The target was PolyA polymerase from Eubacteriales.

Target sequence: MKVSNIKDIEKFFEVVDSCSGKVELVTGEGDRLNLKSKLSQYVSLANIFSGGEIPELEIVAYEKEDIDKLLSFMING

Starting antibody Fv, with each chain numbered sequentially: VH: EVQLQESGPSLVKPSQTLSLTCSVTGDSTRGDQVSWIRKFPGNKLEYMGYILLDGNKNYHPSLKSRISITRDTSKNQHYLQLSSVTTEDTATYYCANVLLEYWGEGTLVTVSA VL: DIVLTQSPATLSVTPGDSVSLSCRASQSIGEVLHWYQQKSHESPRLLIKYADELESGIPSRFSGSGSGTDFTLSINSVETEDFGMYFCQQEDDPLVTFGGGTKLEIK

Predicted structure:
């Protein structure tokens, strides 16, 4: 799924942490970062915000419950 | 792909500052953020820390008072400084990309009077 | 700190044997555990990511399993180039830690 307006990145990663399965960030270059790694989360933040803007992000999850959590966050957050 | 190479003195006296350079060539997108790791005699690995593009730093708690990790993006170089060294800092020092996928060759640093 | 305990410390085998190496975490780290091989005078080489994802270019005789606190690296039919040190590493905490290593040596 693609999102372009994540206002609370810290809260987003809390939701990712609550997911039971793999959650990936797909970069504009096509790289996949596994966000279950805290180090990868911090690297993702540094890469995303080094340009001073919040870009559109592509987030991929594989478990239905995880997809539902992420979609709920995007709608309500 | 990306290549990393450590350089610096192989012998440092106690109480001095250990200074190492990591030079990155090849794929700069995977080598613009690095981690430093050291291996002690006896094959124990210790993660030392990183600095990220946004300035976020994380250092091993036992090293926080003595360690500095910096970079010069214009030279594709990263630097490790460890102050007030003792013989217990004798180790092979590695730089690696921050996610630890690609490692340098390592450089042995001996701390001896 | 998350402590990773590897066992056995040394494993002596004959080429052709199949072996399993253990790594136990002091707390649950989900699947965020990686395995490295380090031969004498070489840098660590990434073998397995996220407990069971084989890195590109690594022979299929290597495999990984586990989650939570108990993890296993398996080598089916050990070859002579496989002897050396094996380390597990976690990054569920951004303060990365390594296990103490298992030495795989010829019997």
């Amino acid at each position: 799924m693609k999102v372009s307006n994540i206002k609370d990145i810290e809260k987003f990663f809390e939701v990712v942490d609550s997911c039971s399965g793999k959650v990936e960030l797909v970069t504009g270059e096509g790289d996949r970062l596994n966000l279950k790694s805290k180090l990868s989360q911090y690297v993702s933040l540094a890469n995303i915000f080094s340009g001073g803007e919040i870009p559109e992000l592509e987030i991929v999850a594989y478990e239905k419950e995880d997809i539902d959590k992420l979609l709920s966050f995007m709608i309500n957050g | 792909e990306v290549q990393l190479q450590e350089s610096g003195p192989s012998l440092v006296k106690p109480s001095q500052t250990l200074s190492l350079t990591c030079s990155v060539t090849g794929d700069s997108t995977r080598g613009d953020q690095v981690s430093w790791i050291r291996k002690f005699p006896g094959n124990k690995l210790e993660y030392m820390g990183y600095i990220l593009l946004d300035g976020n730093k994380n250092y091993h708690p036992s090293l926080k008072s003595r360690i500095s990790i910096t970079r010069d993006t214009s030279k594709n170089q990263h630097y490790l400084q460890l102050s007030s060294v003792t013989t217990e800092d004798t180790a092979t020092y590695y730089c690696a990309n921050v996610l630890l996928e690609y490692w340098g060759e390592g450089t042995l640093v001996t701390v001896s009077a | 700190d998350i402590v990773l305990t590897q066992s056995p410390a040394t494993l002596s085998v004959t080429p052709g044997d199949s072996v399993s190496l253990s790594c136990r975490a002091s707390q649950s780290i989900g699947e965020v555990l990686h395995w490295y091989q380090q031969k004498s005078h070489e840098s660590p080489r990434l073998l397995i990511k996220y407990a069971d994802e084989l890195e590109s270019g690594i022979p299929s005789r290597f495999s990984g399993s586990g989650s939570g606190t108990d993890f296993t690296l398996s080598i089916n039919s050990v070859e002579t180039e496989d002897f050396g040190m094996y380390f597990c590493q976690q990054e569920d905490d951004p303060l990365v830690t390594f296990g103490g290593g298992t030495k795989l040596e010829i019997k």

All structures and outcomes here come from predictions of the interface, and none was measured.

## Trial 1: VL 32, 92 and 93

With VL V32Y/D92N/D93I, the variant ranked far lower than the starting Fv, which remained the working design. VL Val32 had packed against target Ser37, VL Asp92 had only grazed target Lys36 and Lys38, and VL Asp93 had no steady contact. The variant could not be placed reliably, so its contacts were unknown. Crowding by the tyrosine and the loss of two negative charges near lysines were both possible causes.

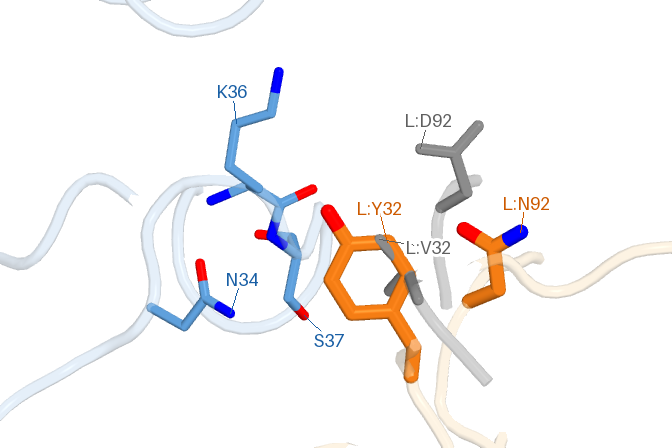
VL V32Y/D92N beside target Asn34, Lys36 and Ser37, with old side chains gray, new ones orange and target residues blue. Only one of the repeated predictions is pictured each time, with dashes for its possible hydrogen bonds; the description keeps to bonds found in a majority of the models.

## Trial 2: VH 52 and 53, VL 32

VH L52A/L53Y with VL V32I greatly reduced predicted binding. VH Leu52 had covered a helical patch of target Tyr42, Val43 and Ala46, while VH Leu53 and VL Val32 met target Ser50 and Ser37, respectively. Shrinking one side chain while enlarging two may have spoiled the fit, but no dependable model emerged to show how.

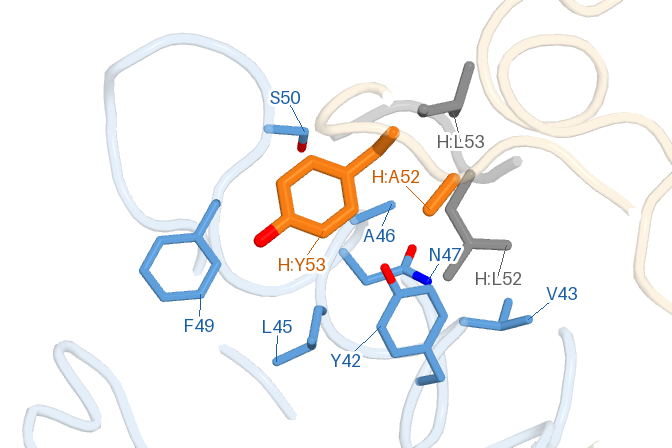
VH L52A/L53Y near target Tyr42, Val43, Ala46 and Ser50.

## Trial 3: VH 50 and 99

The modelled interface deteriorated with VH Y50G/L99I. Both original residues had rested against target Leu39, and the variant's pose was uncertain. Glycine removes the aromatic ring altogether, and isoleucine branches closer to the backbone than leucine, so either mutation could have loosened the hydrophobic packing around that target residue.

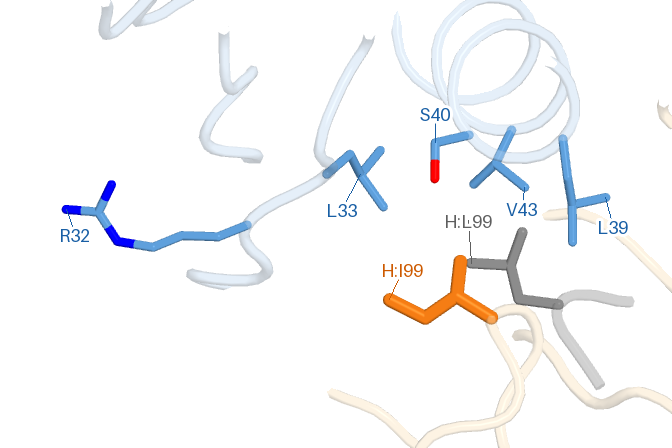
VH L99I with target Leu33, Leu39, Ser40 and Val43.

## Trial 4: VH 53 and 54

VH L53S/D54N left predicted binding essentially unchanged and was not kept. VH Ser53 traded the leucine's contact with target Ser50 for a hydrogen bond to target Asn47, while VH Asn54 lay against target Ala46 as the aspartate had. Target Val43 lost packing from VH Leu52 and Val98, the latter now meeting target Leu39. Gains and losses apparently cancelled.

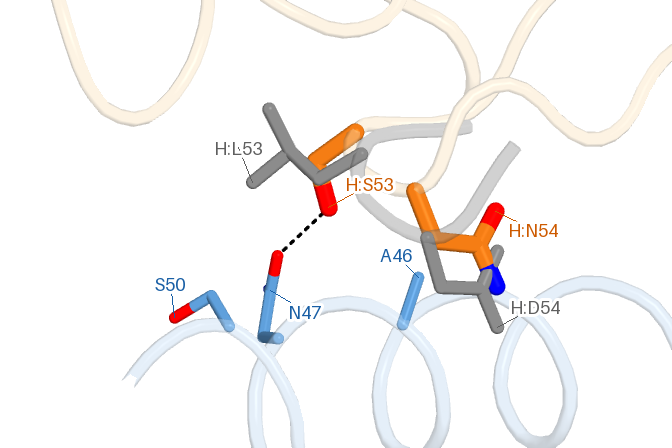
VH L53S/D54N beside target Ala46, Asn47 and Ser50.

## Trial 5: VH 52 and 98, VL 93

Combining VH L52F/V98S with VL D93W gave a design that ranked much lower. VH Leu52 and Val98 had both packed against target Val43, whereas VL Asp93 had no consistent partner. No trustworthy pose was found. Serine may have been too small and polar for that hydrophobic contact, though either new aromatic ring could also have interfered.

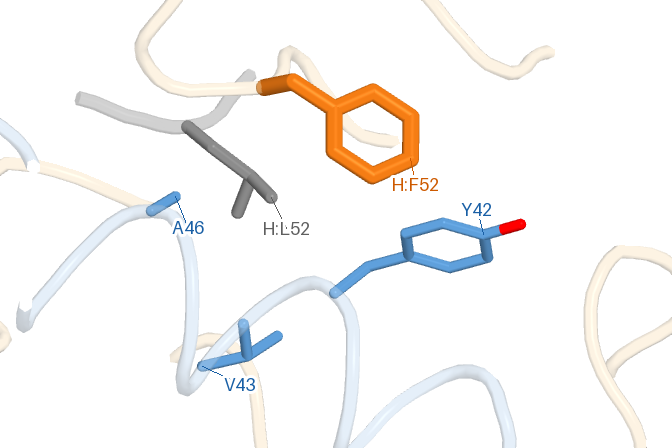
VH L52F with target Tyr42, Val43 and Ala46.

## Trial 6: VL 32 and 91

Predicted binding was sharply reduced by VL V32W/E91R. VL Glu91 had hydrogen-bonded to target Ser37, packed against Ser37 and Leu39, and formed a main-chain hydrogen bond with the backbone of target Lys38. Arginine reversed its charge, while tryptophan added bulk beside the same serine. Either could have disrupted this network, but the variant's placement was too uncertain to tell.

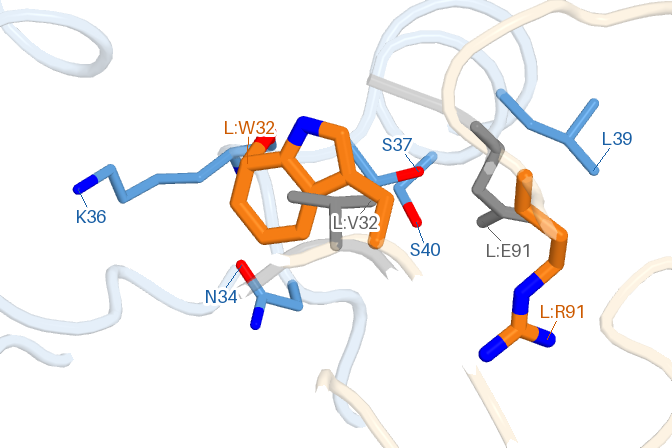
VL V32W/E91R around target Asn34, Lys36, Ser37, Leu39 and Ser40.

## Trial 7: VH 52, 98 and 99, VL 50

VH L52Y/V98M/L99F with VL Y50H ranked far below the working design. The three VH residues had fitted against the target helix from Leu39 to Ala46, and VL Tyr50 against target Asn34 and Ser37. Enlarging three helix-facing side chains at once may have overfilled the interface, although no reliable structure was available to check.

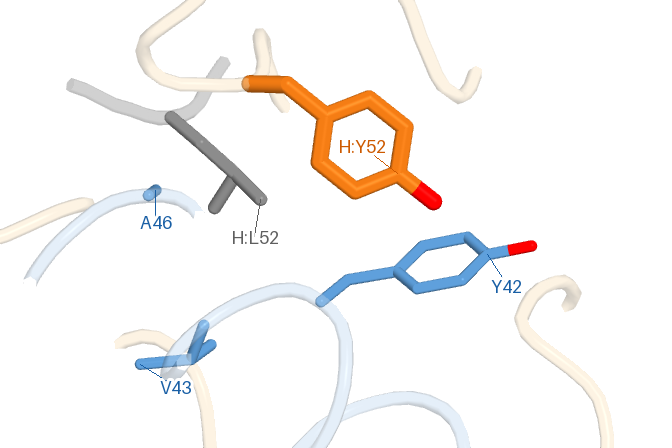
VH L52Y, overlaid on the working design's pose, with target Tyr42, Val43 and Ala46.

## Trial 8: VH 50, 52 and 99, VL 93

After VH Y50M/L52G/L99K and VL D93E, the modelled interface deteriorated severely. The original VH side chains had together covered target Leu39, Tyr42, Val43 and Ala46; the new contacts could not be established. Glycine offers no side chain for packing, and burying lysine's charge against target Leu39 would be expected to be costly.

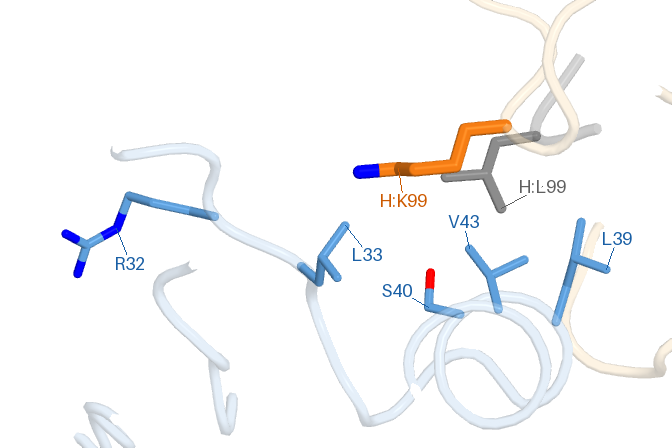
VH L99K near target Arg32, Leu33, Leu39 and Val43.

## Trial 9: VH 54 and 99, VL 32 and 94

The variant carrying VH D54W/L99E and VL V32E/P94L ranked far lower. The mutations altered partners of target Ala46, Leu39 and Ser37, along with the VL proline that had touched target Lys38 and Tyr42. No clear pose remained. Glutamate, like lysine before it, probably suited target Leu39 poorly, but neither charge was tested alone.

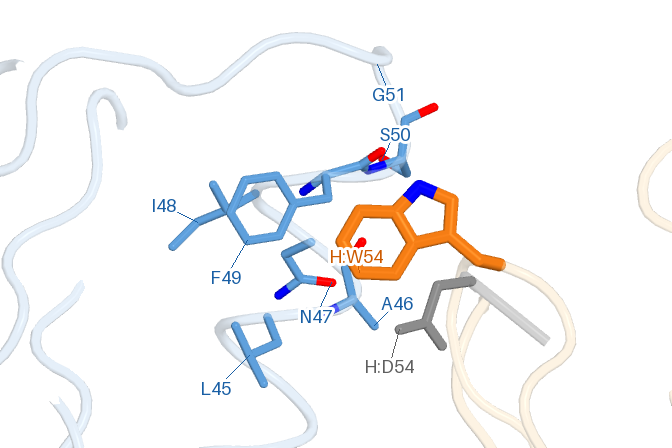
VH D54W, superimposed on the working design's pose, beside target Leu45 through Gly51.

## Trial 10: VH 50, VL 50, 53 and 96

VH Y50E with VL Y50Q/E53H/V96Y reduced predicted binding by a wide margin. VH Tyr50 had packed against target Leu39, which VL Val96 just brushed, and VL Tyr50 against target Asn34 and Ser37. VL Glu53 had formed a salt bridge with target Lys22, which histidine cannot reproduce. Losing two packing rings and a charge pair was a plausible cause, though the new complex was unresolved.

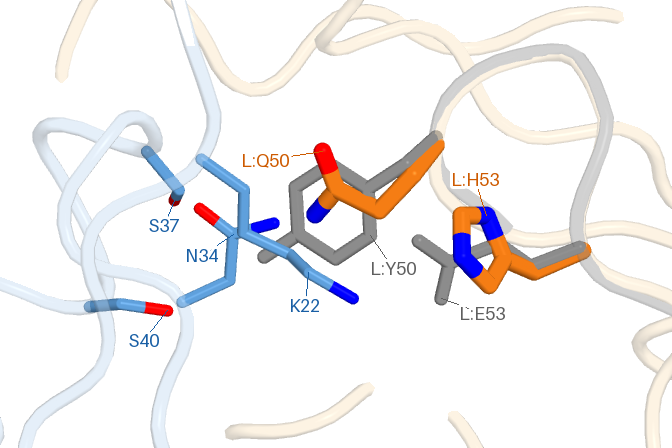
VL Y50Q/E53H, laid onto the working design's pose, with target Lys22, Asn34, Ser37 and Ser40.

## Trial 11: VH 30 and 52, VL 92 and 93

VH R30K/L52W with VL D92Y/D93A ranked about level with the working design and was not adopted. VH Trp52 kept the contacts with target Tyr42 and Val43 and reached Leu45 instead of Ala46; the other mutated residues touched the target lightly at most.

VH Tyr50 shifted from target Leu39 to Tyr42, and VH Leu99 gained target Ser40 and Val43. Meanwhile, VH Gln33 lost its hydrogen bond to target Asn47, and VH Asp54 its contact with target Ala46. Since tryptophan was accommodated, bulk at VH 52 alone seemed an unlikely explanation for trials 5 and 7.

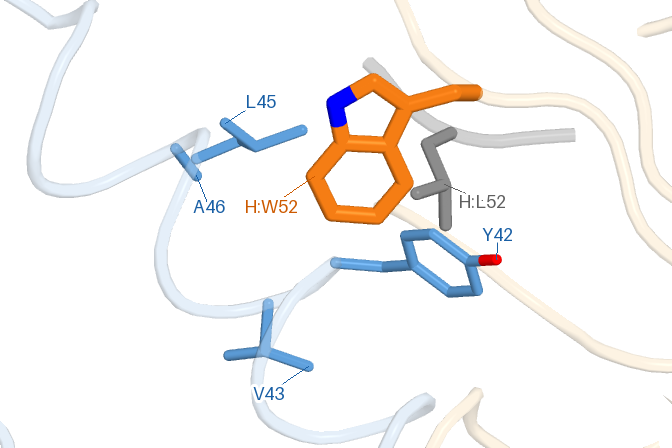
VH L52W with target Tyr42, Val43, Leu45 and Ala46, the old binder overlaid on the new pose.

## Trial 12: VL 91 and 92

Predicted binding was about the same with VL E91Q/D92H, so the working design stood. VL Gln91 retained a backbone hydrogen bond to target Ser37 and packing against Leu39, but lost the glutamate's other Ser37 contacts. The main-chain bond with target Lys38 passed to VL His92. Negative charge at these two positions therefore appeared dispensable.

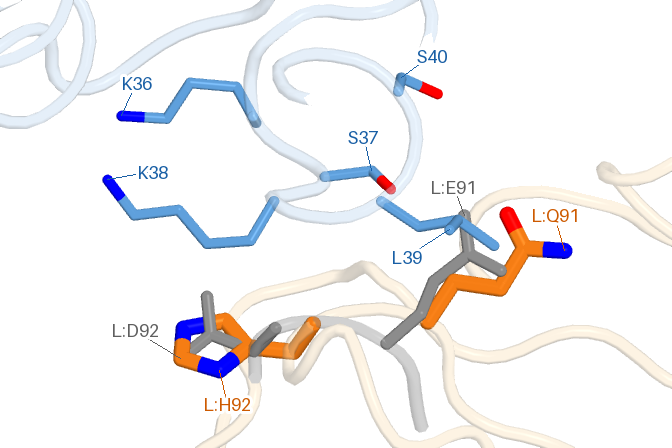
VL E91Q/D92H alongside target Lys36 through Ser40.

## Trial 13: VH 33 and 99, VL 91 and 94

With VH Q33L/L99F and VL E91N/P94W, the modelled interface deteriorated greatly. Leucine could not supply VH Gln33's side-chain hydrogen bond to target Asn47, and large rings replaced compact partners of target Lys38, Leu39 and Tyr42. Without a credible pose, these possible costs could not be separated from the effect of VL Asn91 near target Ser37.

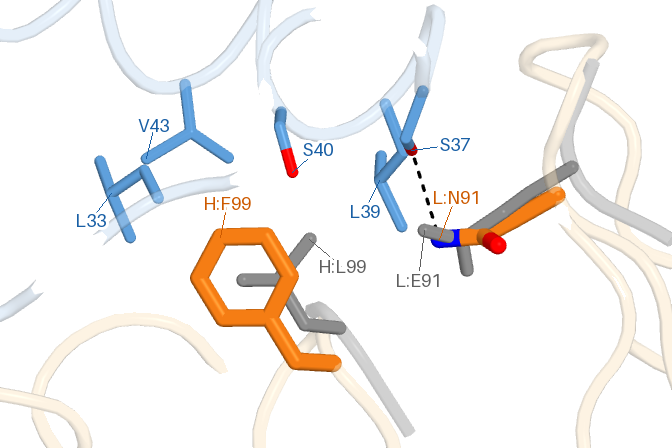
VL E91N and VH L99F near target Ser37, Leu39, Ser40 and Val43.

## Trial 14: VH 52, VL 91

VH L52T with VL E91D ranked higher and became the working design. VL Asp91 kept a hydrogen bond to target Ser37, the packing against Ser37 and Leu39, and the main-chain bond with Lys38. It added hydrogen bonds to the backbone of target Lys38 and Leu39. Backbone NH groups at the start of a helix lack partners within it, and the shorter acid probably met them better.

VH Thr52 only skimmed target Tyr42 and Ala46, and VL Pro94 lost target Tyr42. However, VH Tyr50 moved from target Leu39 to Tyr42, and VH Leu99 gained target Ser40 and Val43. Neither mutation could be credited alone.

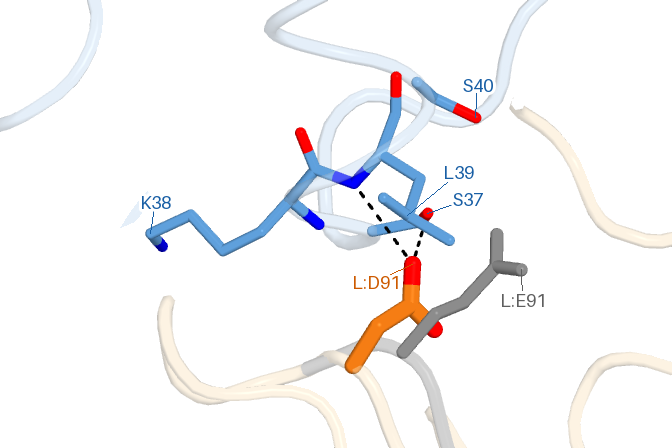
VL E91D with target Ser37, Lys38, Leu39 and Ser40.

## Trial 15: VH 52 and 53, VL 50 and 91

Against the new working design, VH T52F/L53Y with VL Y50N/D91S ranked far lower. The two VH residues had made only light contacts, but VL Tyr50 had packed against target Asn34 and Ser37 and hydrogen-bonded to Ser40. Asparagine probably lacked that reach, and serine was unlikely to reproduce VL Asp91's hydrogen bonds. The prediction settled on no convincing arrangement to confirm either idea.

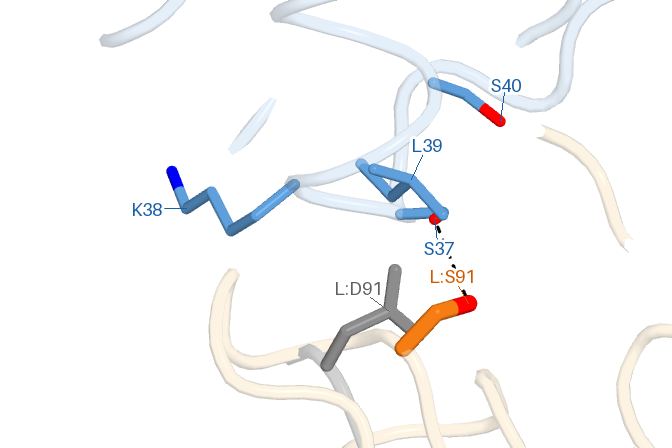
VL D91S beside target Ser37 through Ser40.

## Trial 16: VH 50 and 53, VL 92

Predicted binding improved with VH Y50F/L53S and VL D92Y, and all three were carried forward. VH Phe50 packed against both target Leu39 and Tyr42, where the tyrosine had met only Tyr42. Dropping the hydroxyl may have let the ring sit better on this hydrophobic surface.

VH Ser53 grazed target Ala46 without the leucine's light touch on Ser50. VL Tyr92 only brushed target Lys36 and Lys38, and VL 91 and 92 each lost a hydrogen bond to the latter. The contacts thus explained the gain only partly.

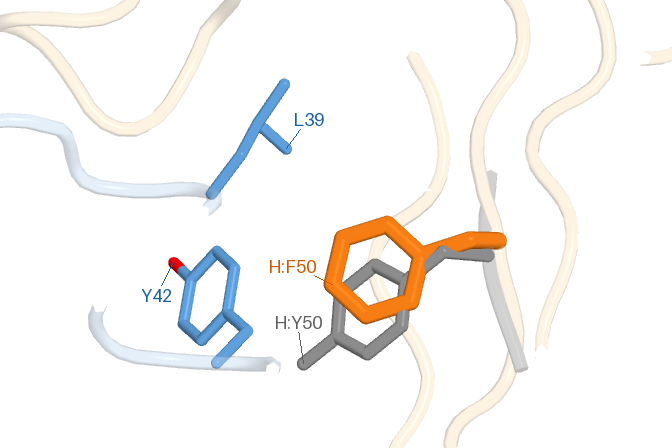
VH Y50F with target Leu39 and Tyr42.

## Trial 17: VH 50, VL 50, 93 and 94

VH F50Y with VL Y50V/D93E/P94L strongly reduced predicted binding and was discarded. VL Val50 still touched target Asn34 but lost the tyrosine's packing against Ser37 and hydrogen bond to Ser40. VL Leu94 met target Tyr42 instead of Lys38, and VL Glu53 came close to the like-charged target Glu24. Contacts at VH 50 and VL 93 were unchanged, so the missing VL ring and the repulsion were plausible, though unproven, causes.

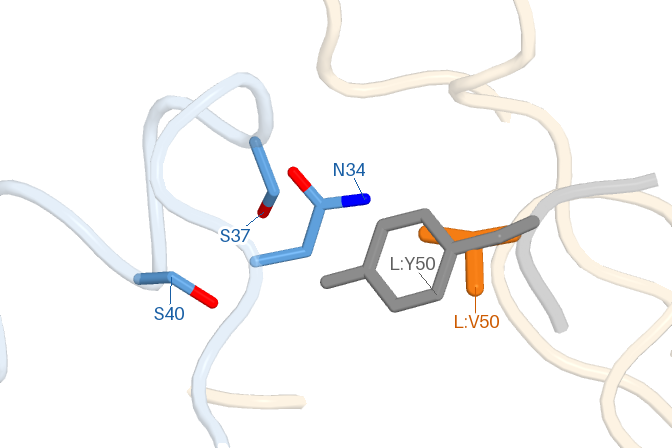
VL Y50V near target Asn34, Ser37 and Ser40.

## Trial 18: VH 29, 34 and 58, VL 94

The modelled interface improved with VH T29I/V34L/N58L and VL P94D, which all entered the working design. VH Asn58 had hydrogen-bonded to target Tyr42, and leucine now packed against it instead. VL Asp94 took over the hydrogen bonding, giving up the proline's contact with target Lys38. This pairing plausibly satisfied both the tyrosine's ring and its hydroxyl.

VH Val98 lost its contact with target Leu39. VH 29 and 34 had no steady target contact before or after, though indirect effects remained possible.

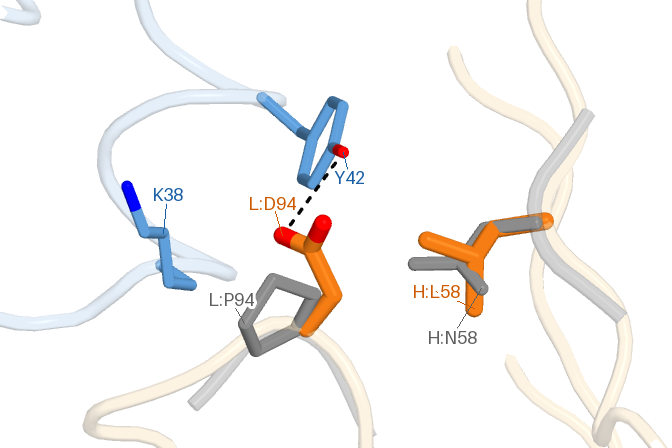
VL P94D and VH N58L with target Lys38 and Tyr42.

## The resulting design

The best design overall combined trials 14, 16 and 18, carrying VH T29I/V34L/Y50F/L52T/L53S/N58L and VL E91D/D92Y/P94D. It ranked far higher than the start, and its interface was predicted with confidence.

Final sequence: VH: EVQLQESGPSLVKPSQTLSLTCSVTGDSIRGDQLSWIRKFPGNKLEYMGFITSDGNKLYHPSLKSRISITRDTSKNQHYLQLSSVTTEDTATYYCANVLLEYWGEGTLVTVSA VL: DIVLTQSPATLSVTPGDSVSLSCRASQSIGEVLHWYQQKSHESPRLLIKYADELESGIPSRFSGSGSGTDFTLSINSVETEDFGMYFCQQDYDDLVTFGGGTKLEIK

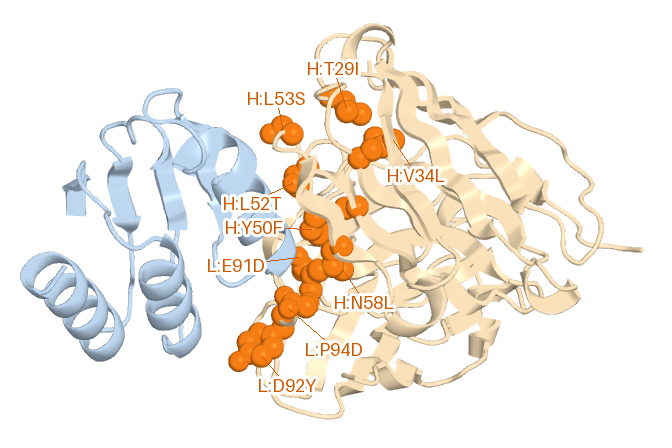
The final complex, with the target pale blue, the binder pale orange and side chains that differ from the start as orange spheres.

## What the predictions favored

The predictions favored hydrophobic cover for the target helix. VH Phe50, Leu99 and Leu100 and VL Val96 surrounded target Leu39, while VH Val98 and Leu99 met target Val43. Target Tyr42 received packing from VH Phe50, Thr52 and Leu58, plus a hydrogen bond from VL Asp94.

Around that core, they favored well-placed polar groups: a short acid at VL 91 for target Ser37 and the start of the helix, and tyrosine at VL 50 for target Asn34, Ser37 and Ser40. The best design also paired VL Glu53 with target Lys22 and VH Ser53 with target Asn47. VH 52 accepted side chains as different as leucine, tryptophan and threonine.

The predictions argued against replacing VH Leu99, VL Val32 or VL Tyr50, and against glycine or glutamate at VH 50, tyrosine at VH 53, arginine, asparagine or serine at VL 91, and large hydrophobic residues at VL 94. Each appeared only alongside other mutations, so these warnings were inferred from combinations.